Side-chain swaps in a minibinder against a bS18 alanine N-acetyltransferase

A tryptophan on one of the target's strands marked the binding site, accompanied by a phenylalanine in a loop and by several acidic side chains. The target was the [ribosomal protein bS18]-alanine N-acetyltransferase from Erysipelotrichales, and the binder was a 66-residue chain with three helices. All structures and changes in binding described here were computed, and none came from experiment.

Target sequence: MLIRKMELEDIDAVVAMEHELFTSPWSKEDLVYEITKNTFSTILVLEIEKEIVGYIGMWNLGDQTQITTLGVAKKHQGHGYSKVLMNKCIEISSYLGYDNINLEVRVSNQRAINLYQSCGFKIVAVRKDYYQDTHEDAYLMIREMEEKSCH

Starting binder sequence: MEINTEKIEKMFEKMTDEELDQLLEELLELYSYEAPKRKNPGLVYIIKKYIEFLREYIRKRRAQNN

Predicted structure:
């Protein structure tokens, strides 16, 4: 089991998983931009026996991490790989000394909400009519990092 | 969702004027890429907040250095 930064040769595998998993997947152009141009972005892949089984994208913004995408290939689901990737994101954000990790998720996506809650995320707001494809609301979820200083 | 201006300002204090200008350029480029797509309004909002804060910081710092 290896967690590493996504590289250009991983593009086709990740694009395929995005289309498998999401109704509004990131394009190949978006992923290329994220790994070659967006200096705030890190995308990590989970590699098992030279196969990419999952990925997590994040923006690290100096004080907070925003999770941008999280996917595990359908044939590899049910083995806790999403939680492995989430824990790595938490580890990085903690190492950087950030205040929180945050994300948006469809209110209908109970499986993802349960995962994030198991990782210490809490629903803190509803963003009305957030998703352009379905006009579905999003939950804003935040994981506060452990106490860093007293003020 | 808000930015931690105290923490971010401490980061800026350690940067040169050239590094601050480069950071602003990178934020503006990201904003230009993401805003027209209308896929990530929360992310666009927070980037805009960072841009606004950084611009004001640069303006104040250069006024103090004159």
């Amino acid at each position: 089991m290896l967690i590493r930064k996504m590289e250009l040769e991983d593009i086709d595998a990740v694009v395929a998983m995005e289309h498998e998993l999401f109704t509004s997947p990131w394009s190949k152009e978006d992923l290329v931009y994220e790994i070659t141009k967006n200096t705030f972005s890190t995308i990590l892949v989970l590699e098992i026996e030279k196969e990419i089984v999952g990925y997590i994208g994040m923006w690290n913004l100096g004080d907070q991490t925003q999770i941008t995408t999280l996917g595990v290939a359908k044939k590899h689901q049910g083995h806790g790989y999403s939680k492995v990737l989430m824990n790595k994101c938490i580890e990085i954000s903690s190492y950087l000394g950030y205040d929180n990790i945050n994300l948006e998720v469809r209110v209908s996506n109970q499986r993802a909400i349960n995962l994030y809650q198991s990782c210490g995320f809490k629903i803190v707001a509803v963003r009305k009519d957030y998703y352009q494809d379905t006009h579905e609301d999003a939950y804003l979820m935040i994981r506060e990092m452990e106490e860093k200083s007293c003020h | 969702m808000e930015i931690n201006t105290e923490k971010i300002e401490k980061m800026f204090e350690k940067m040169t004027d050239e590094e601050l200008d480069q950071l602003l350029e990178e934020l503006l480029e990201l904003y230009s890429y993401e805003a027209p797509k209308r896929k990530n309004p929360g992310l666009v909002y927070i980037i805009k907040k960072y841009i606004e804060f950084l611009r004001e910081y640069i303006r104040k710092r250069r006024a103090q250095n004159n």

At the start, the binder's second helix ran past target F40 and W59, its third helix met W59 and L61, and its N-terminal segment lay beside the target loop containing D63. Each mutant was made from the incumbent, meaning the best design up to that point, and compared with it. Swapped positions always refer to the binder.

The first mutant combined I to V at position 3, E to K at position 29 and E to D at position 34, and predicted binding was weaker. Positions 3 and 29 only grazed the target before and after. The shorter acid at 34 no longer sat close to the like charge of target E34, but it also gave up contact with target W59, and binder K37 lost its salt bridge to target D30. These losses may have outweighed the relief. The starting design remained the incumbent.

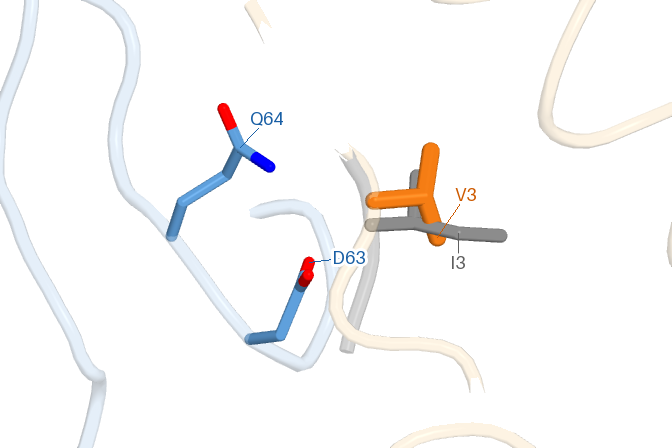
I to V at position 3 beside target D63 and Q64, with the old side chain gray, the new one orange and target residues blue. In every panel, a dashed line is a polar contact in that particular model; the description keeps to bonds found in a majority of the models.

Swapping L to S at position 27, L to F at position 30 and G to L at position 42 made predicted binding much weaker. S27 and F30 kept their predecessors' partners, and L42 reached target E104, but binder I47 shifted from target W59 to F40. Serine offers target F40 little nonpolar surface, which could account for part of the decline.

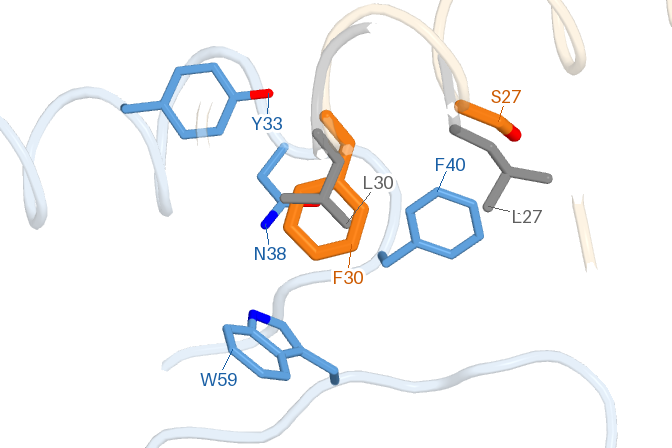
L to F at position 30 and L to S at position 27, with target Y33, N38, F40 and W59.

On its own, L to F at position 30 was expected to hurt. The ring retained target F40 and W59 and exchanged N38 for Y33, while binder L23 and E26 both came away from F40. In this setting the bulkier residue seemed to disturb the fit of its helix.

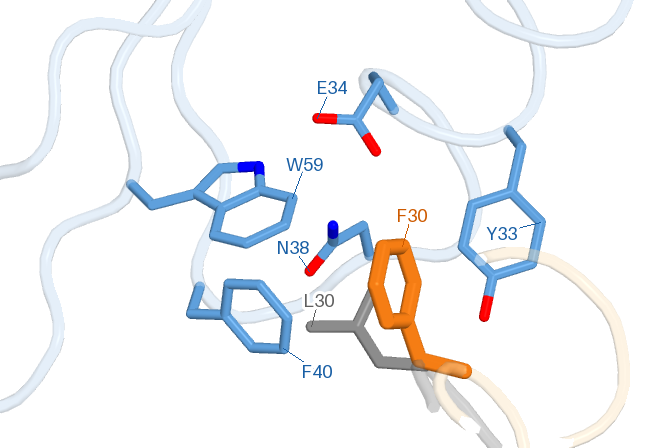
L to F at position 30, with target Y33, E34, N38, F40 and W59.

The next mutant carried N to S at position 4, Y to R at position 33 and I to M at position 46, and its predicted binding was far weaker. Serine kept the backbone hydrogen bond to target D63 but lost asparagine's hydrogen bond to target D99. R33 formed a salt bridge with target D30, and position 46 stayed peripheral. The new charge pair evidently did not make up for what was lost.

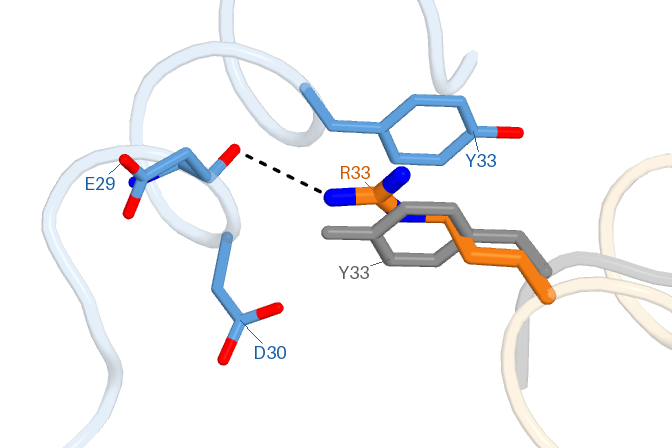
Y to R at position 33, with target E29, D30 and Y33.

Together, E to Y at position 2, E to D at position 26 and L to I at position 27 were expected to hurt considerably. Y2 lacked the backbone hydrogen bond to target Q64. D26 still hydrogen-bonded to target T39 but lay less snugly against it, and I27 added target L61. Binder N4 and K7 also loosened their contact with target D99 and D63, suggesting a poorly seated N terminus.

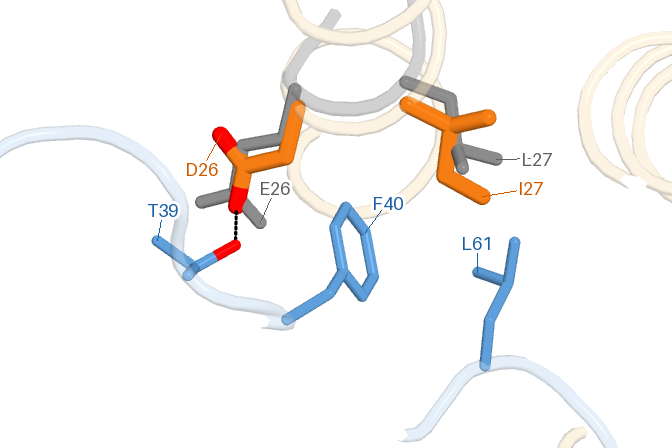
E to D at position 26 and L to I at position 27, with target T39, F40 and L61.

With E to W at position 34, predicted binding was stronger. The glutamate had touched target W59 while sitting close to another acid, target E34. Tryptophan kept W59, extended to target W26 and D30, and hydrogen-bonded to E34. An indole suits such a spot, offering a broad face to aromatic neighbors and an NH to a carboxylate. Since the earlier mutant with aspartate had also escaped the repulsion, the added contacts probably mattered. This mutant became the incumbent.

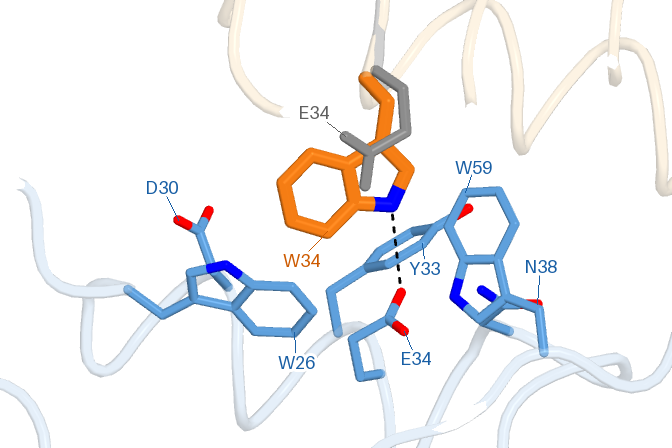
E to W at position 34, with target W26, D30, Y33, E34, N38 and W59.

A mutant with I to L at position 8, E to N at position 26 and E to D at position 29 was expected to help. The direct contacts hardly changed: L8 rested against target G62 and D63, N26 held T39 and F40, and D29 only brushed target Y33. Nearby, binder L30 gained contact with that tyrosine. Removing a negative charge near an acidic surface might have contributed, but the contacts gave no clear explanation. All three swaps were carried forward.

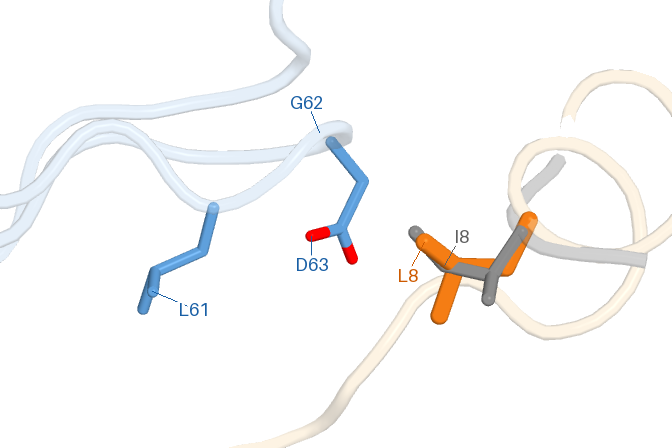
I to L at position 8, with target L61, G62 and D63.

R to T at position 38 left predicted binding essentially unchanged. Both side chains merely skimmed target Q132, so little appeared to depend on this loop position. The incumbent was retained.

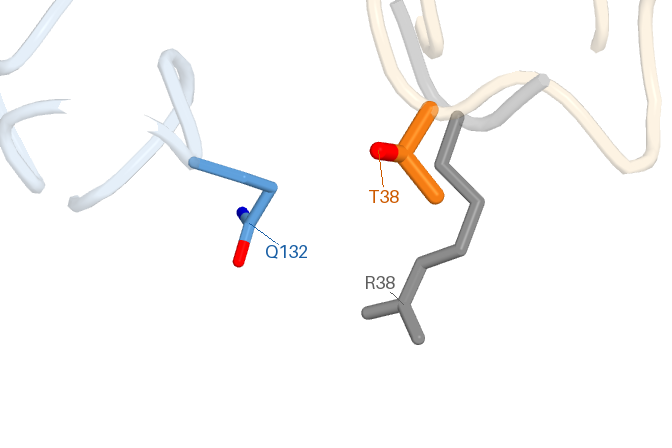
R to T at position 38, with target Q132.

Predicted binding after L to K at position 8, L to I at position 30 and Y to S at position 50 was much weaker. K8 gained a salt bridge to target D63, and I30 kept most of leucine's partners. Serine, however, made no lasting contact where tyrosine had lain against target L61 and hydrogen-bonded to D63 and Q64. That vacancy was a plausible cause, though binder N26 also lost its close fit with target T39 and F40.

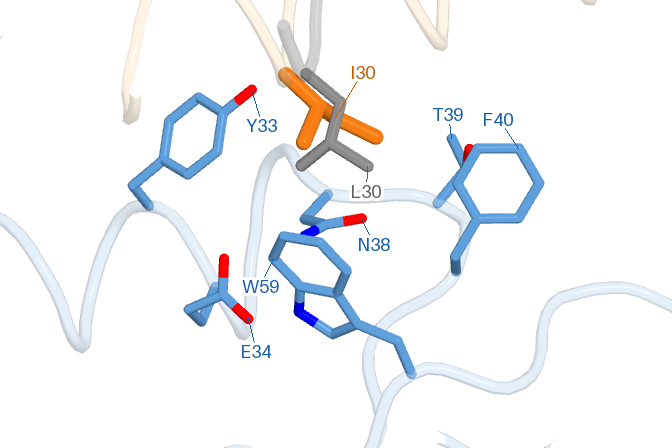
L to I at position 30, with target Y33, E34, N38, T39, F40 and W59.

The combination of E to A at position 2, L to F at position 23 and L to F at position 30 made no appreciable difference to predicted binding. Alanine preserved the backbone hydrogen bond to target Q64, and F23 stayed against target F40. This time F30 retained target N38 along with F40 and W59, so its earlier cost apparently depended on the surrounding sequence or was offset here. The swaps were not kept.

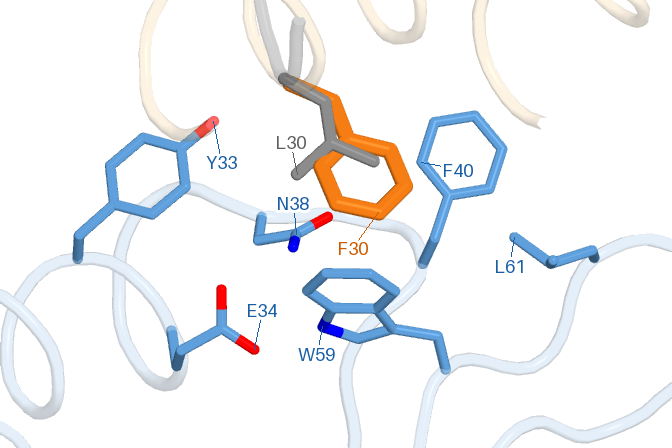
L to F at position 30, with target Y33, E34, N38, F40, W59 and L61.

Predicted binding for K to L at position 7, L to V at position 27 and R to H at position 38 was weaker. Leucine could form neither the lysine's salt bridge to target D99 nor its hydrogen bond to the backbone of target G97, and binder Y50 let go of target D63. V27 and H38 kept the same neighbors, so the missing polar contacts were the likelier explanation.

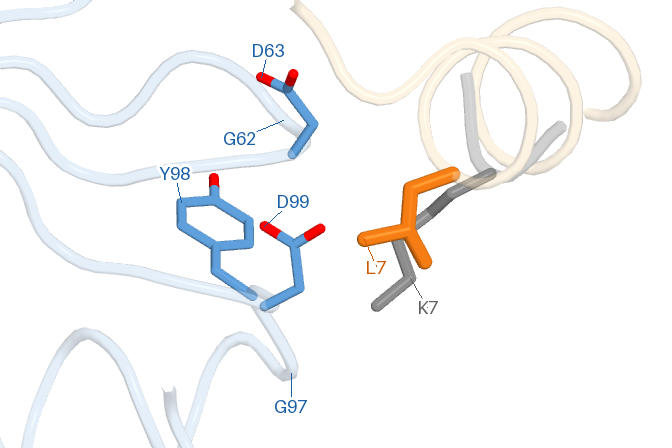
K to L at position 7, with target G62, D63, G97, Y98 and D99.

Another mutant joined I to K at position 3, Y to G at position 33 and Y to F at position 50, and was expected to hurt badly. It could not be placed reliably on the target, leaving its contacts unknown. Chemically, glycine removed a side chain that had met target D30 and Y33 and tends to destabilize helices, while phenylalanine lacked the hydroxyl for bonding to target D63 and Q64.

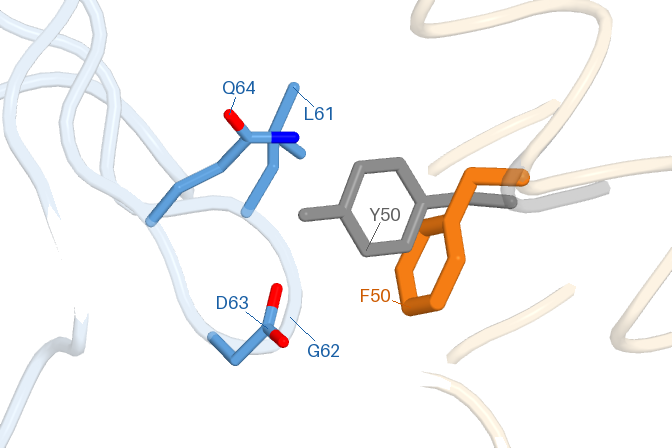
Y to F at position 50, with target L61, G62, D63 and Q64.

With N to Q at position 26, K to N at position 37 and N to M at position 40, predicted binding stayed about level. Glutamine reproduced the contacts with target T39 and F40. N37 gave up salt bridges to target E29 and D30, whereas M40 settled against target W26, W59 and T68. Gain and loss may have canceled, and the incumbent stood.

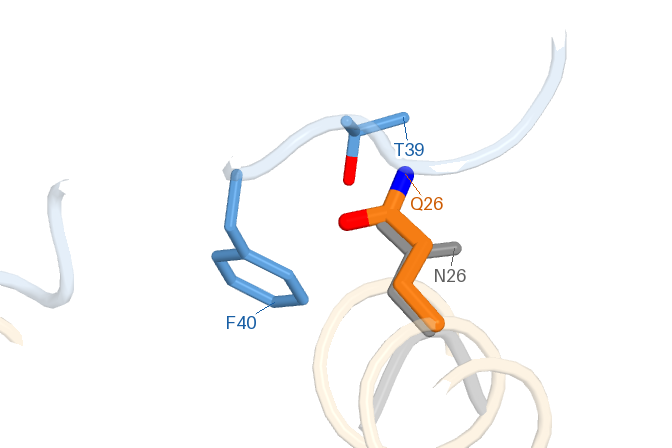
N to Q at position 26, with target T39 and F40.

E to N at position 2 was predicted to be neutral and was not adopted. The hydrogen bond to target Q64 persisted, as was reasonable for a bond made by the binder's backbone.

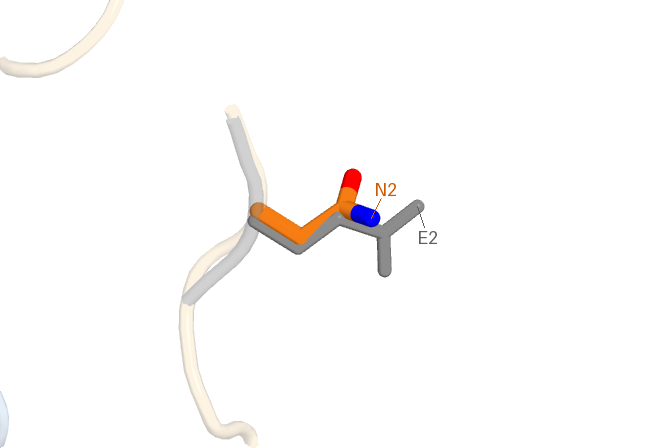
E to N at position 2, with no target residue close enough to be drawn.

Swapping P to K at position 41, L to A at position 43 and Y to H at position 50 gave stronger predicted binding. Proline had simply rested against target Y130, while lysine, which has a free backbone NH, added hydrogen bonding there. A43 kept target W59 and Q66 but withdrew from T68, whose backbone now bonded to binder N40. H50 preserved contact with target L61 and the hydrogen bond to D63. The start of the third helix may have seated more closely, although no swap was isolated. This mutant became the incumbent.

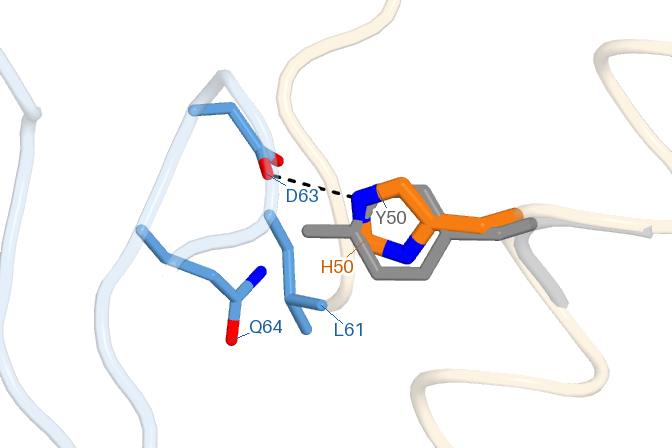
Y to H at position 50, with target L61, D63 and Q64.

The mutant bearing L to F at position 8, N to L at position 26 and K to R at position 39 had far weaker predicted binding. F8 kept the same partners, but L26 could not hydrogen-bond to target T39. Arginine maintained the salt bridge to target D30 while losing lysine's contact with target S24 and its bond to the P25 backbone. Charge alone therefore seemed insufficient at 39, though the swaps' effects could not be separated.

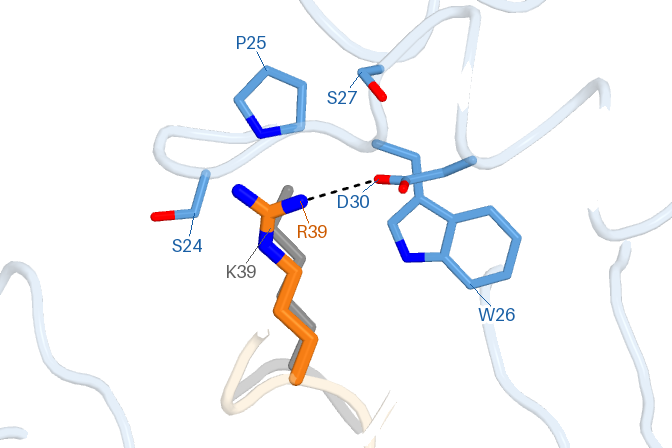
K to R at position 39, with target S24, P25, W26, S27 and D30.

Y to F at position 33 had little effect on predicted binding. Hydrogen bonds to target E29 and D30 disappeared, yet the ring lay against both and against target Y33, implying that the hydroxyl was dispensable. The incumbent kept its tyrosine.

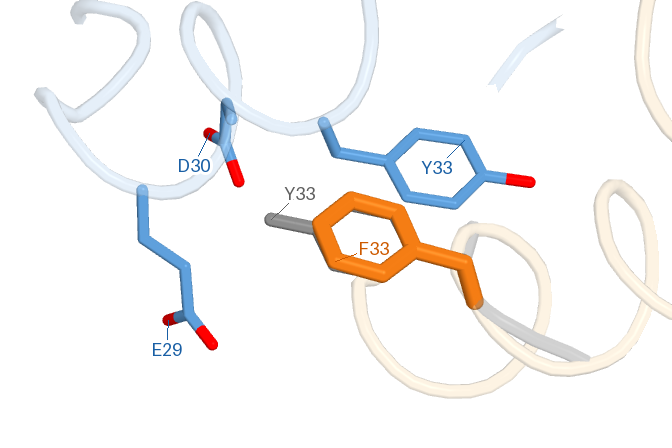
Y to F at position 33, with target E29, D30 and Y33.

K to E at position 7, K to Y at position 41 and H to M at position 50 were together expected to hurt greatly. E7 replaced a salt bridge to target D99 with a like charge, and neighboring N-terminal contacts fell away. Y41 kept only part of the hydrogen bonding to target Y130, and M50 touched target L61 without bonding to D63. Repulsion and lost hydrogen bonds were both plausible contributors.

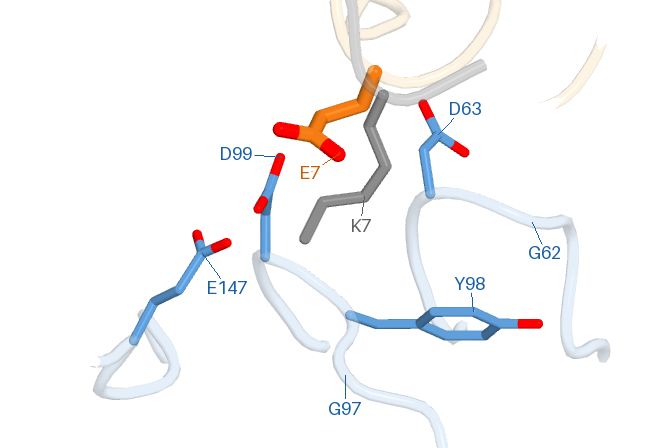
K to E at position 7, with target G62, D63, G97, Y98, D99 and E147.

The best design overall was thus the incumbent containing L8, N26, D29, W34, K41, A43 and H50. Its modelled interface was confident, and its predicted binding was much stronger than that of the starting design.

Final binder sequence: MEINTEKLEKMFEKMTDEELDQLLENLLDLYSYWAPKRKNKGAVYIIKKHIEFLREYIRKRRAQNN

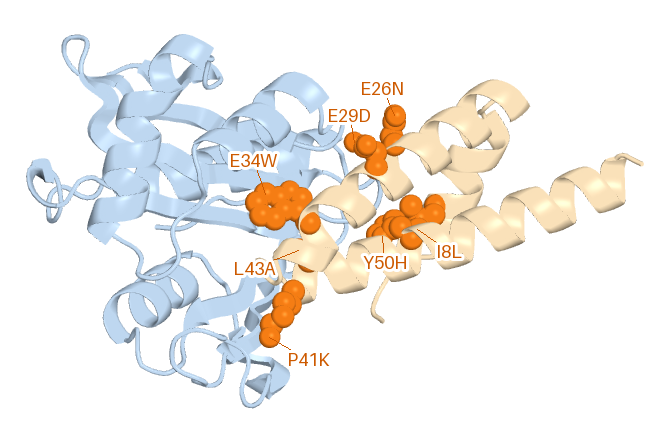
The final complex, with the target pale blue, the binder pale orange and side chains that differ from the start shown as orange spheres.

The predictions favored a nonpolar center bordered by well-matched polar groups. The clearest preference was for tryptophan at binder position 34, between target W26, E34 and W59. Binder L23, L27 and L30 covered target F40, while A43, V44 and I47 lay against target W59. Leucine was the safest choice at 30, and either tyrosine or phenylalanine served at 33.

Around this center, the evidence came mostly from combined swaps. The favored designs had binder N4 and K7 facing target D63 and D99, an amide at 26 for target T39, lysine at 39 for target P25 and D30, and lysine at 41 for target Y130. Position 50 appeared to need a ring able to lie against target L61 and donate a hydrogen bond to D63, as histidine and tyrosine did. Position 38 accepted threonine, and position 2 tolerated alanine or asparagine. The predictions argued against acids at 7 or 34, small residues in place of the rings at 33 and 50, and swaps that removed hydrogen bonds to target T39, D63 or D99.